Biochemist: The target is thiamine-phosphate pyrophosphorylase from Spirochaetaceae, and the binder is a 73-residue minibinder.

Target sequence: MSEKVHYEDNLFYLHTEISNIQNGLKLSIDSEFFASRIINQIFAIDAILNRHYLLLKENPYLIRRNDFLFSIQKLKTKLSKLIETVEEKKSFFSEKDTERFPELKRKMAAHLMDVQKIRKEISEKLESSSEDSSSLSSSEYELLMQSSEE

Starting binder: NIQKMLEKMLSDFENDYLFIKKYHESGALMEKDYKEQKGALIDVLAWFKKKYGKKMNKKVKKFYNKLLKELKS

Modelled complex:
């Protein structure tokens, strides 16, 4: 019961957290404090976002699944853009922190690859829905069952 | 002044911990990743102590020690 993942709230908080980091990156005046915290925050968001994507892949019947899939695609894009900004601002980071940049680049690449997979999946479902106009509704199924009783 | 700044930084670190704890408790951050994130926060606290340890008053030291204890539990 309490093990249920709350996609809407969790994904909303990730948007807020990424936005807060982006704003902090624009306003920070202490690069050592900022660098140590920012990279760790990106790693946490990366892990949470990948977990939500995995859980969606394992739950094909989740209500509003496509809405959450679309939200995850947007979050992965947003996080990738944050990572790019961090790399562009590397002069604000210590040598120790910049040693972690290759791993950030790998995470960015993985997120962008997932974005393409999600866009393809959503496109294919929209095309399939558009073409499948002959599927029976619950009402039509009930009428068929009533007919066979007679 | 400086004590307010240090308290704000520790509060930010505490919020970072509460963030990963919330997602771990909800099943959205797995045990391996949660432990790695706690380790990273411990490293940030070690950096904080190295840079500001001599400047911490009693209140800031108590907050620092409380947060470190929570992360290592």
């Amino acid at each position: 019961m309490s093990e249920k993942v709350h996609y809407e709230d969790n994904l909303f908080y990730l948007h807020t957290e990424i936005s807060n980091i982006q704003n902090g990156l624009k306003l920070s005046i202490d690069s050592e404090f900022f660098a140590s915290r920012i990279i760790n925050q990106i790693f946490a968001i990366d892990a949470i976002l990948n977990r939500h994507y995995l859980l969606l892949k394992e739950n094909p019947y989740l209500i509003r699944r496509n809405d959450f899939l679309f939200s995850i695609q947007k979050l992965k894009t947003k996080l990738s853009k944050l990572i790019e900004t961090v790399e562009e601002k590397k002069s604000f980071f210590s040598e120790k922190d910049t040693e972690r940049f290759p791993e950030l680049k790998r995470k960015m690449a993985a997120h962008l690859m997932d974005v393409q997979k999600i866009r393809k999946e959503i496109s294919e479902k929209l095309e399939s829905s558009s073409e499948d106009s002959s599927s029976l509704s619950s009402s039509e199924y009930e009428l068929l069952m009533q007919s066979s009783e007679e | 002044n400086i004590q307010k700044m240090l308290e704000k930084m520790l509060s930010d670190f505490e919020n970072d911990y509460l963030f990963i704890k919330k997602y771990h408790e909800s099943g959205a951050l797995m045990e391996k990743d949660y432990k790695e994130q706690k380790g990273a926060l411990i490293d940030v606290l070690a950096w904080f102590k190295k840079k500001y340890g001599k400047k911490m008053n009693k209140k800031v030291k108590k907050f620092y020690n409380k947060l470190l204890k929570e992360l290592k539990s």

What is the site like?

Structural biologist: It is mostly helical, with hydrophobic Phe33 and Ile48 alongside charged Arg37 and Arg51. The binder covers it with two helices and their connecting loop. All structures and outcomes here are computed predictions, with no experimental measurement behind them.

Biochemist: What about the first step, glutamate in place of both Asp16 and Ala40?

Structural biologist: Asp16, on the first helix, forms a salt bridge with target Arg37 and a hydrogen bond with Gln41, near like-charged Glu17. Ala40, on the second helix, touches target Asn40. Predicted binding is weaker, and the binder cannot be placed reliably. Either longer side chain might crowd the interface.

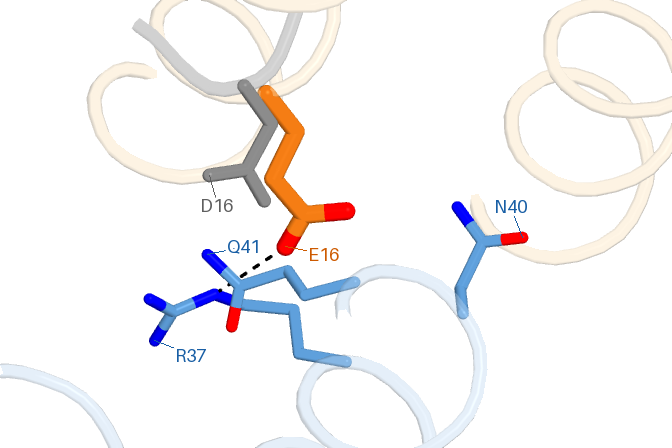
Glutamate (orange) in place of Asp16 (gray), with target Arg37, Asn40 and Gln41 (blue). These views use one predicted model apiece and draw its polar contacts as dashes; only those that persist from model to model count as bonds in the text.

Biochemist: And glutamine in place of Asp16 alone?

Structural biologist: Removing the charge that pairs with target Arg37 is disfavored by the calculation, and the pose is uncertain. The salt bridge may matter more than repulsion from target Glu17.

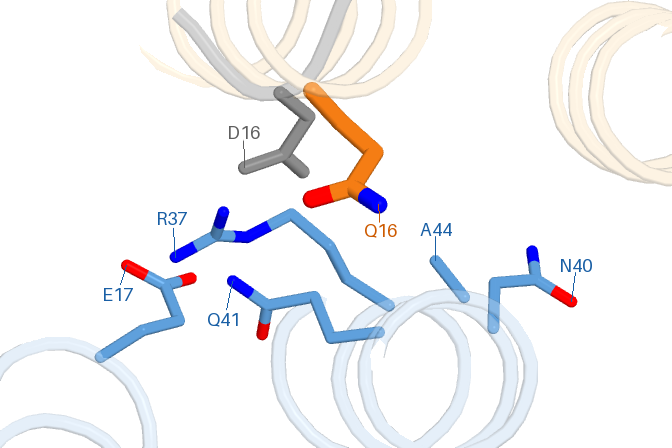
Glutamine in place of Asp16, with target Glu17, Arg37 and Gln41.

Biochemist: Glutamine in place of Phe13?

Structural biologist: This first-helix ring rests against target Phe33 and Arg37. The substitution is predicted to stabilize the complex and becomes the running best. Glutamine keeps only the Phe33 contact, so the contacts don't explain the gain.

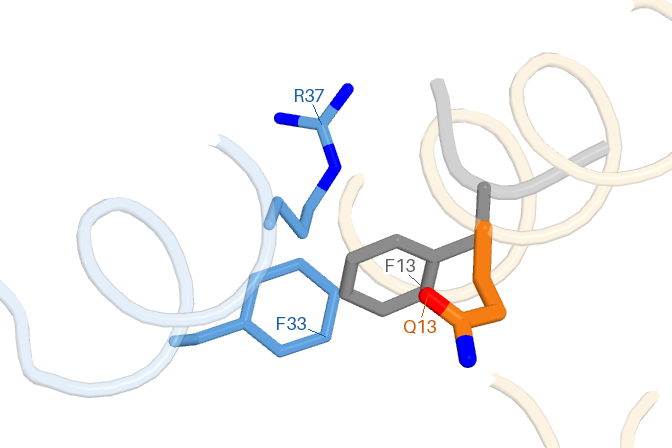
Glutamine in place of Phe13, with target Phe33 and Arg37.

Biochemist: Lysine in place of Tyr23, with tyrosine in place of Ala28?

Structural biologist: Tyr23, on the first helix, contacts target Asn10, Leu14 and Ile48 and hydrogen-bonds to Asn10's backbone. Ala28, in the loop, only grazes the target. Predicted affinity is much lower, with no dependable placement. Lost aromatic packing is a plausible cause, though neither substitution is isolated.

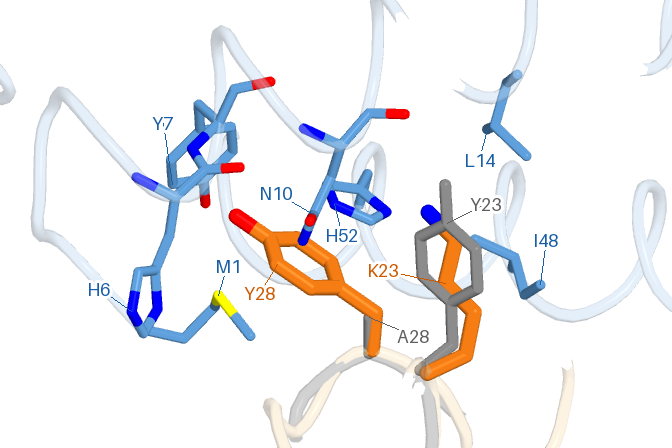
Lysine in place of Tyr23 and tyrosine in place of Ala28, overlaid on the earlier pose, with target Asn10, Leu14 and Ile48.

Biochemist: Aspartate in place of Glu25, and isoleucine in place of Val44?

Structural biologist: Glu25, on the first helix, has no consistent partner; Val44, on the second, touches target Phe33. The pair is predicted to boost binding, and both carry forward. Isoleucine additionally reaches target Ser36 and Arg37, and binder Gln37 gains a hydrogen bond to target Asn40's backbone. Aspartate remains unengaged. Fuller packing may help, but the credit cannot be separated.

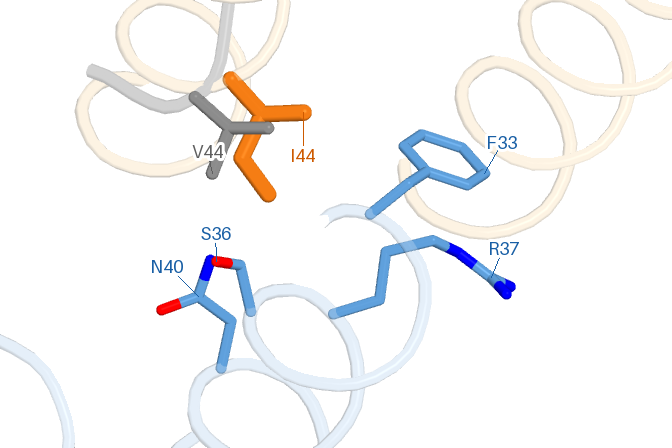
Isoleucine in place of Val44, with target Phe33, Ser36 and Arg37.

Biochemist: Tryptophan in place of Ala28, with aspartate in place of Met30?

Structural biologist: In the loop, Ala28 skims the surface and Met30 leans on target Arg51. Predicted binding is essentially unchanged, so the running best stands. Tryptophan meets target Tyr7, Arg51, His52 and Leu55, while aspartate holds no lasting contact. Gain and loss may cancel.

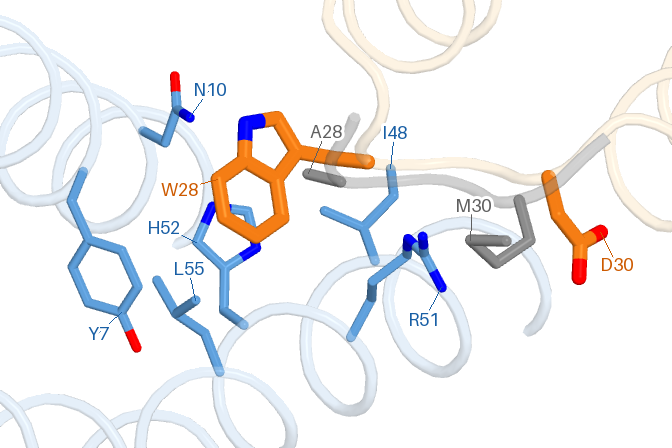
Tryptophan in place of Ala28 and aspartate in place of Met30, with target Tyr7, Arg51, His52 and Leu55.

Biochemist: Asparagine in place of Asp16, and lysine in place of Ala28?

Structural biologist: Asp16 holds target Arg37 and Gln41, while Ala28 lies near target Arg51. The calculation strongly disfavors this pair and settles on no clear pose. Losing the salt bridge, adding positive charge near Arg51, or both could be responsible.

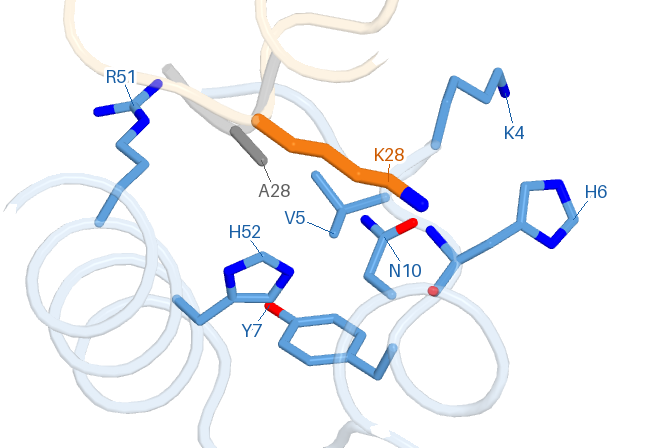
Lysine in place of Ala28, overlaid on the earlier pose, with target Asn10, Arg51 and His52.

Biochemist: Tyrosine in place of Met9?

Structural biologist: Met9, on the first helix, sits against target Phe33. Predicted binding is far weaker. Tyrosine keeps that contact, but binder Ile44 loses target Ser36 and Arg37, suggesting that the rigid ring disturbs neighboring packing.

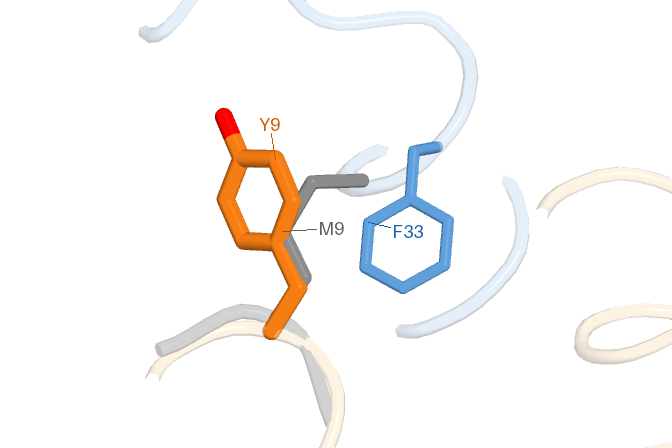
Tyrosine in place of Met9, with target Phe33.

Biochemist: Tryptophan in place of Leu29?

Structural biologist: This loop leucine nestles against target Ile48. The step is predicted to destabilize the complex greatly. Tryptophan adds target Ala44, but binder Gln37 loses its hydrogen bond to target Asn40. The bulk may displace the second helix.

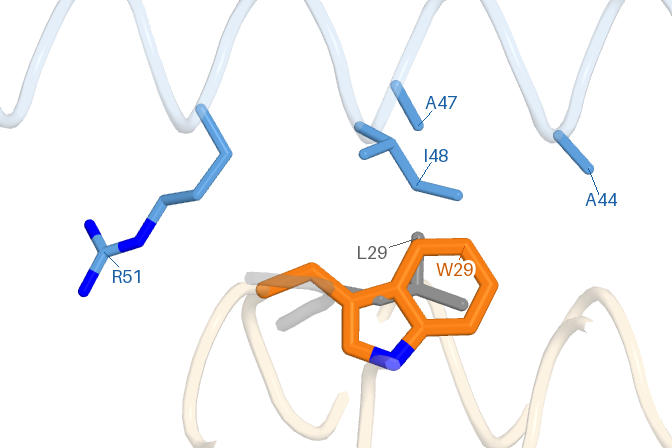
Tryptophan in place of Leu29, with target Ala44 and Ile48.

Biochemist: Threonine in place of Asp12, with valine in place of Leu29?

Structural biologist: Asp12, on the first helix, touches target Phe33 and salt-bridges Arg37; Leu29 meets target Ile48. Predicted affinity stays about level, and neither is kept. Threonine retains the packing without the bridge, and valine contacts target Ala47 and Ile48. Binder Ile44 loses target Arg37, but new packing by binder Asp16 and Ile20 may compensate.

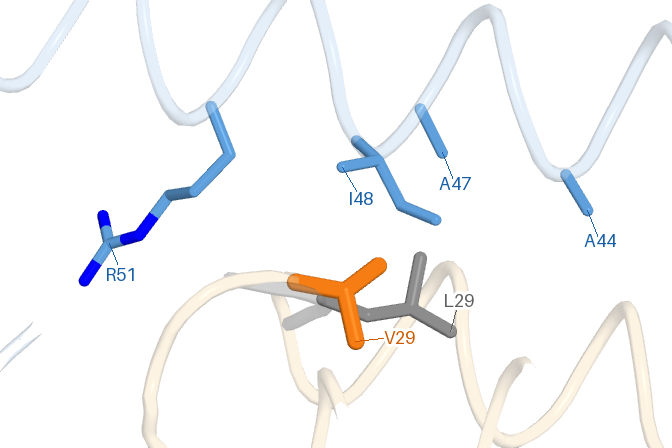
Valine in place of Leu29, with target Ala47 and Ile48.

Biochemist: Tyrosine in place of Asp16?

Structural biologist: The aspartate's partners are still target Arg37 and Gln41. Predicted affinity is far lower. Tyrosine touches both and hydrogen-bonds to target Asn40's backbone, but Arg37 loses its salt bridges to binder positions 12 and 16. The added contacts apparently cannot replace charge pairing.

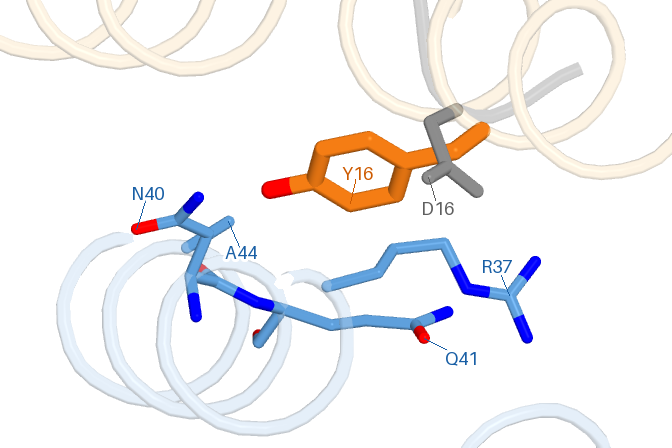
Tyrosine in place of Asp16, with target Arg37, Asn40 and Gln41.

Biochemist: Glutamate in place of Met30?

Structural biologist: Methionine lies along target Arg51. The substitution is predicted to diminish binding, although glutamate keeps that contact and adds a salt bridge. The contacts leave this unexplained; perhaps the bridge fails to repay the cost of shedding water.

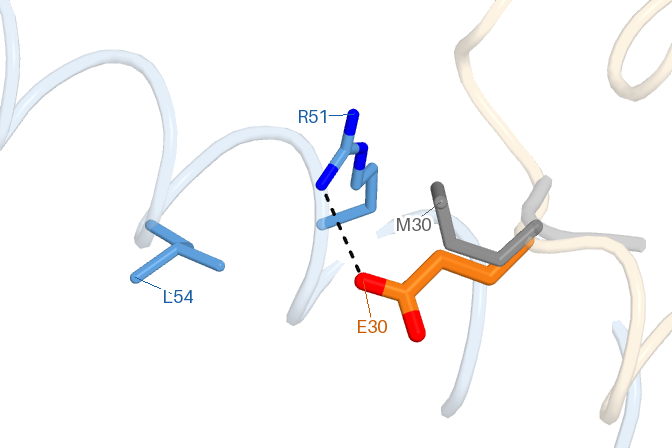
Glutamate in place of Met30, with target Arg51 and Leu54.

Biochemist: Arginine in place of Trp47?

Structural biologist: Trp47, on the second helix, covers target Glu32 and Phe33 and hydrogen-bonds to Glu32. Predicted binding is stronger, making this the running best. Arginine keeps Phe33 and hydrogen-bonds to target Ser36, while binder Glu36 gains a salt bridge with target Arg100. Binder Asp16 no longer sits close to target Glu17. A small repositioning may explain the gain, despite binder Tyr23 losing its hydrogen bond.

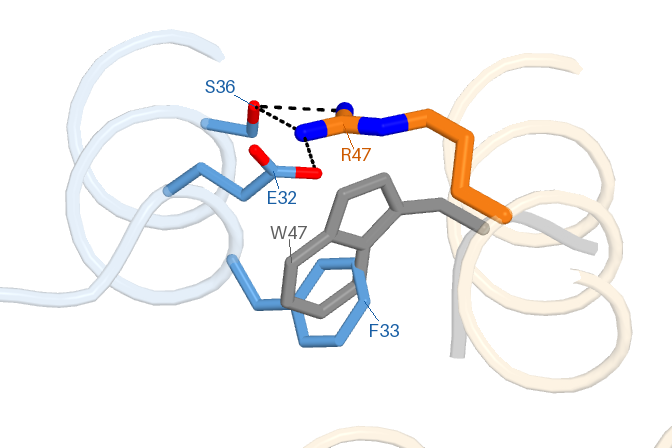
Arginine in place of Trp47, with target Glu32, Phe33 and Ser36.

Biochemist: Tyrosine in place of Gly27?

Structural biologist: This loop glycine's backbone hydrogen-bonds to target Arg51. Tyrosine is heavily disfavored by the calculation, and the binder's position is unresolved. The turn may need backbone angles that glycine adopts most easily.

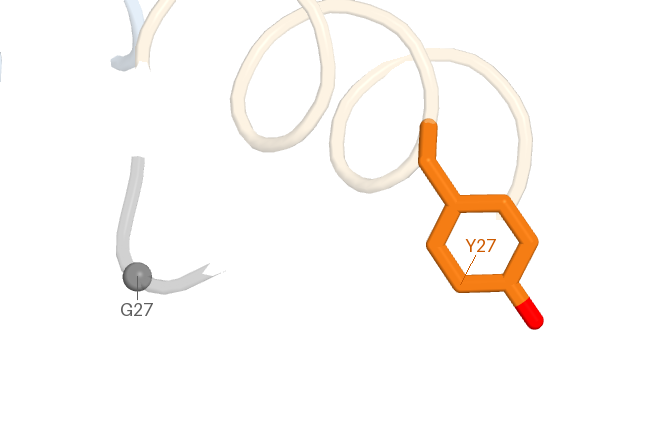
Tyrosine in place of Gly27, overlaid on the earlier pose, with no target residue near enough to show.

Biochemist: Methionine in place of Gln13, and proline in place of Arg47?

Structural biologist: Gln13 now touches target Arg37, and Arg47 engages target Phe33 and Ser36. The pair is predicted to destabilize the complex. Methionine contacts target Phe33 and Arg37, whereas proline finds no stable partner. Proline may also distort the helix, though either substitution could contribute.

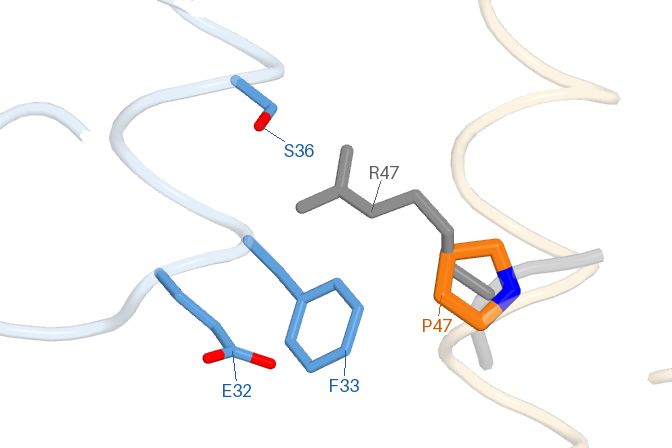
Proline in place of Arg47, with target Glu32, Phe33 and Ser36.

Biochemist: Glutamate in place of Leu29?

Structural biologist: Leucine now spans target Ala47 and Ile48. The step is predicted to diminish binding sharply. Glutamate keeps only Ile48, and binder Glu36 and Gln37 lose their polar links to target Arg100 and Asn40. A charge probably suits this hydrophobic patch poorly.

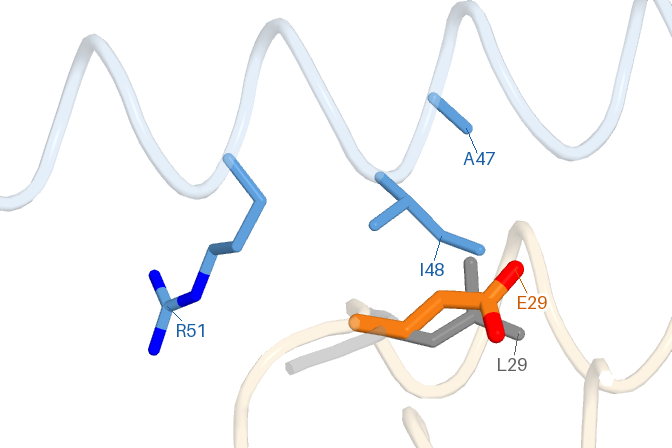
Glutamate in place of Leu29, with target Ala47, Ile48 and Arg51.

Biochemist: Which design is best overall?

Structural biologist: The one with glutamine in place of Phe13, aspartate in place of Glu25, isoleucine in place of Val44 and arginine in place of Trp47. Its predicted binding is far stronger than the starting design's, and its interface is confidently modelled.

Final binder: NIQKMLEKMLSDQENDYLFIKKYHDSGALMEKDYKEQKGALIDILARFKKKYGKKMNKKVKKFYNKLLKELKS

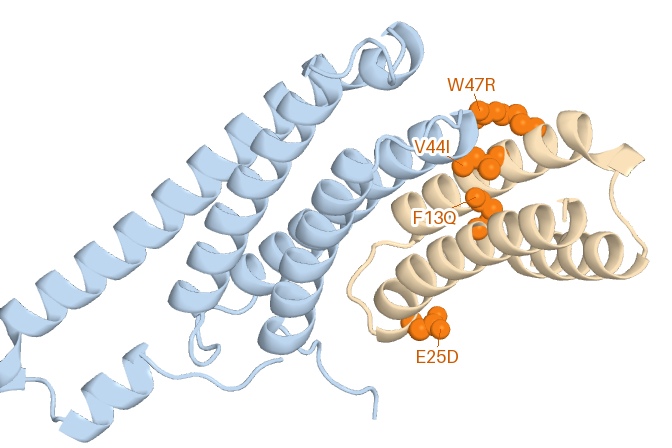
The final complex, with the target pale blue, the binder pale orange and the changed side chains as orange spheres.

Biochemist: So what does this target want from a binder?

Structural biologist: The predictions favor aspartate at binder position 16, facing target Arg37 and Gln41; the salt bridge from position 12 looks more dispensable. Around target Phe33 and Ser36, they favor flexible methionine at 9, arginine at 47 and probably isoleucine at 44, with glutamine over phenylalanine at nearby 13. Against target Ile48, they favor a modest aliphatic side chain at 29 and probably tyrosine at 23, with glycine at 27 in the loop.

They argue against uncharged replacements at 16, bulky rings at 9, 27 or 29, glutamate at 29 or 30, and possibly proline in the second helix. Extra contacts alone do not ensure higher predicted affinity, especially when existing ones are lost elsewhere.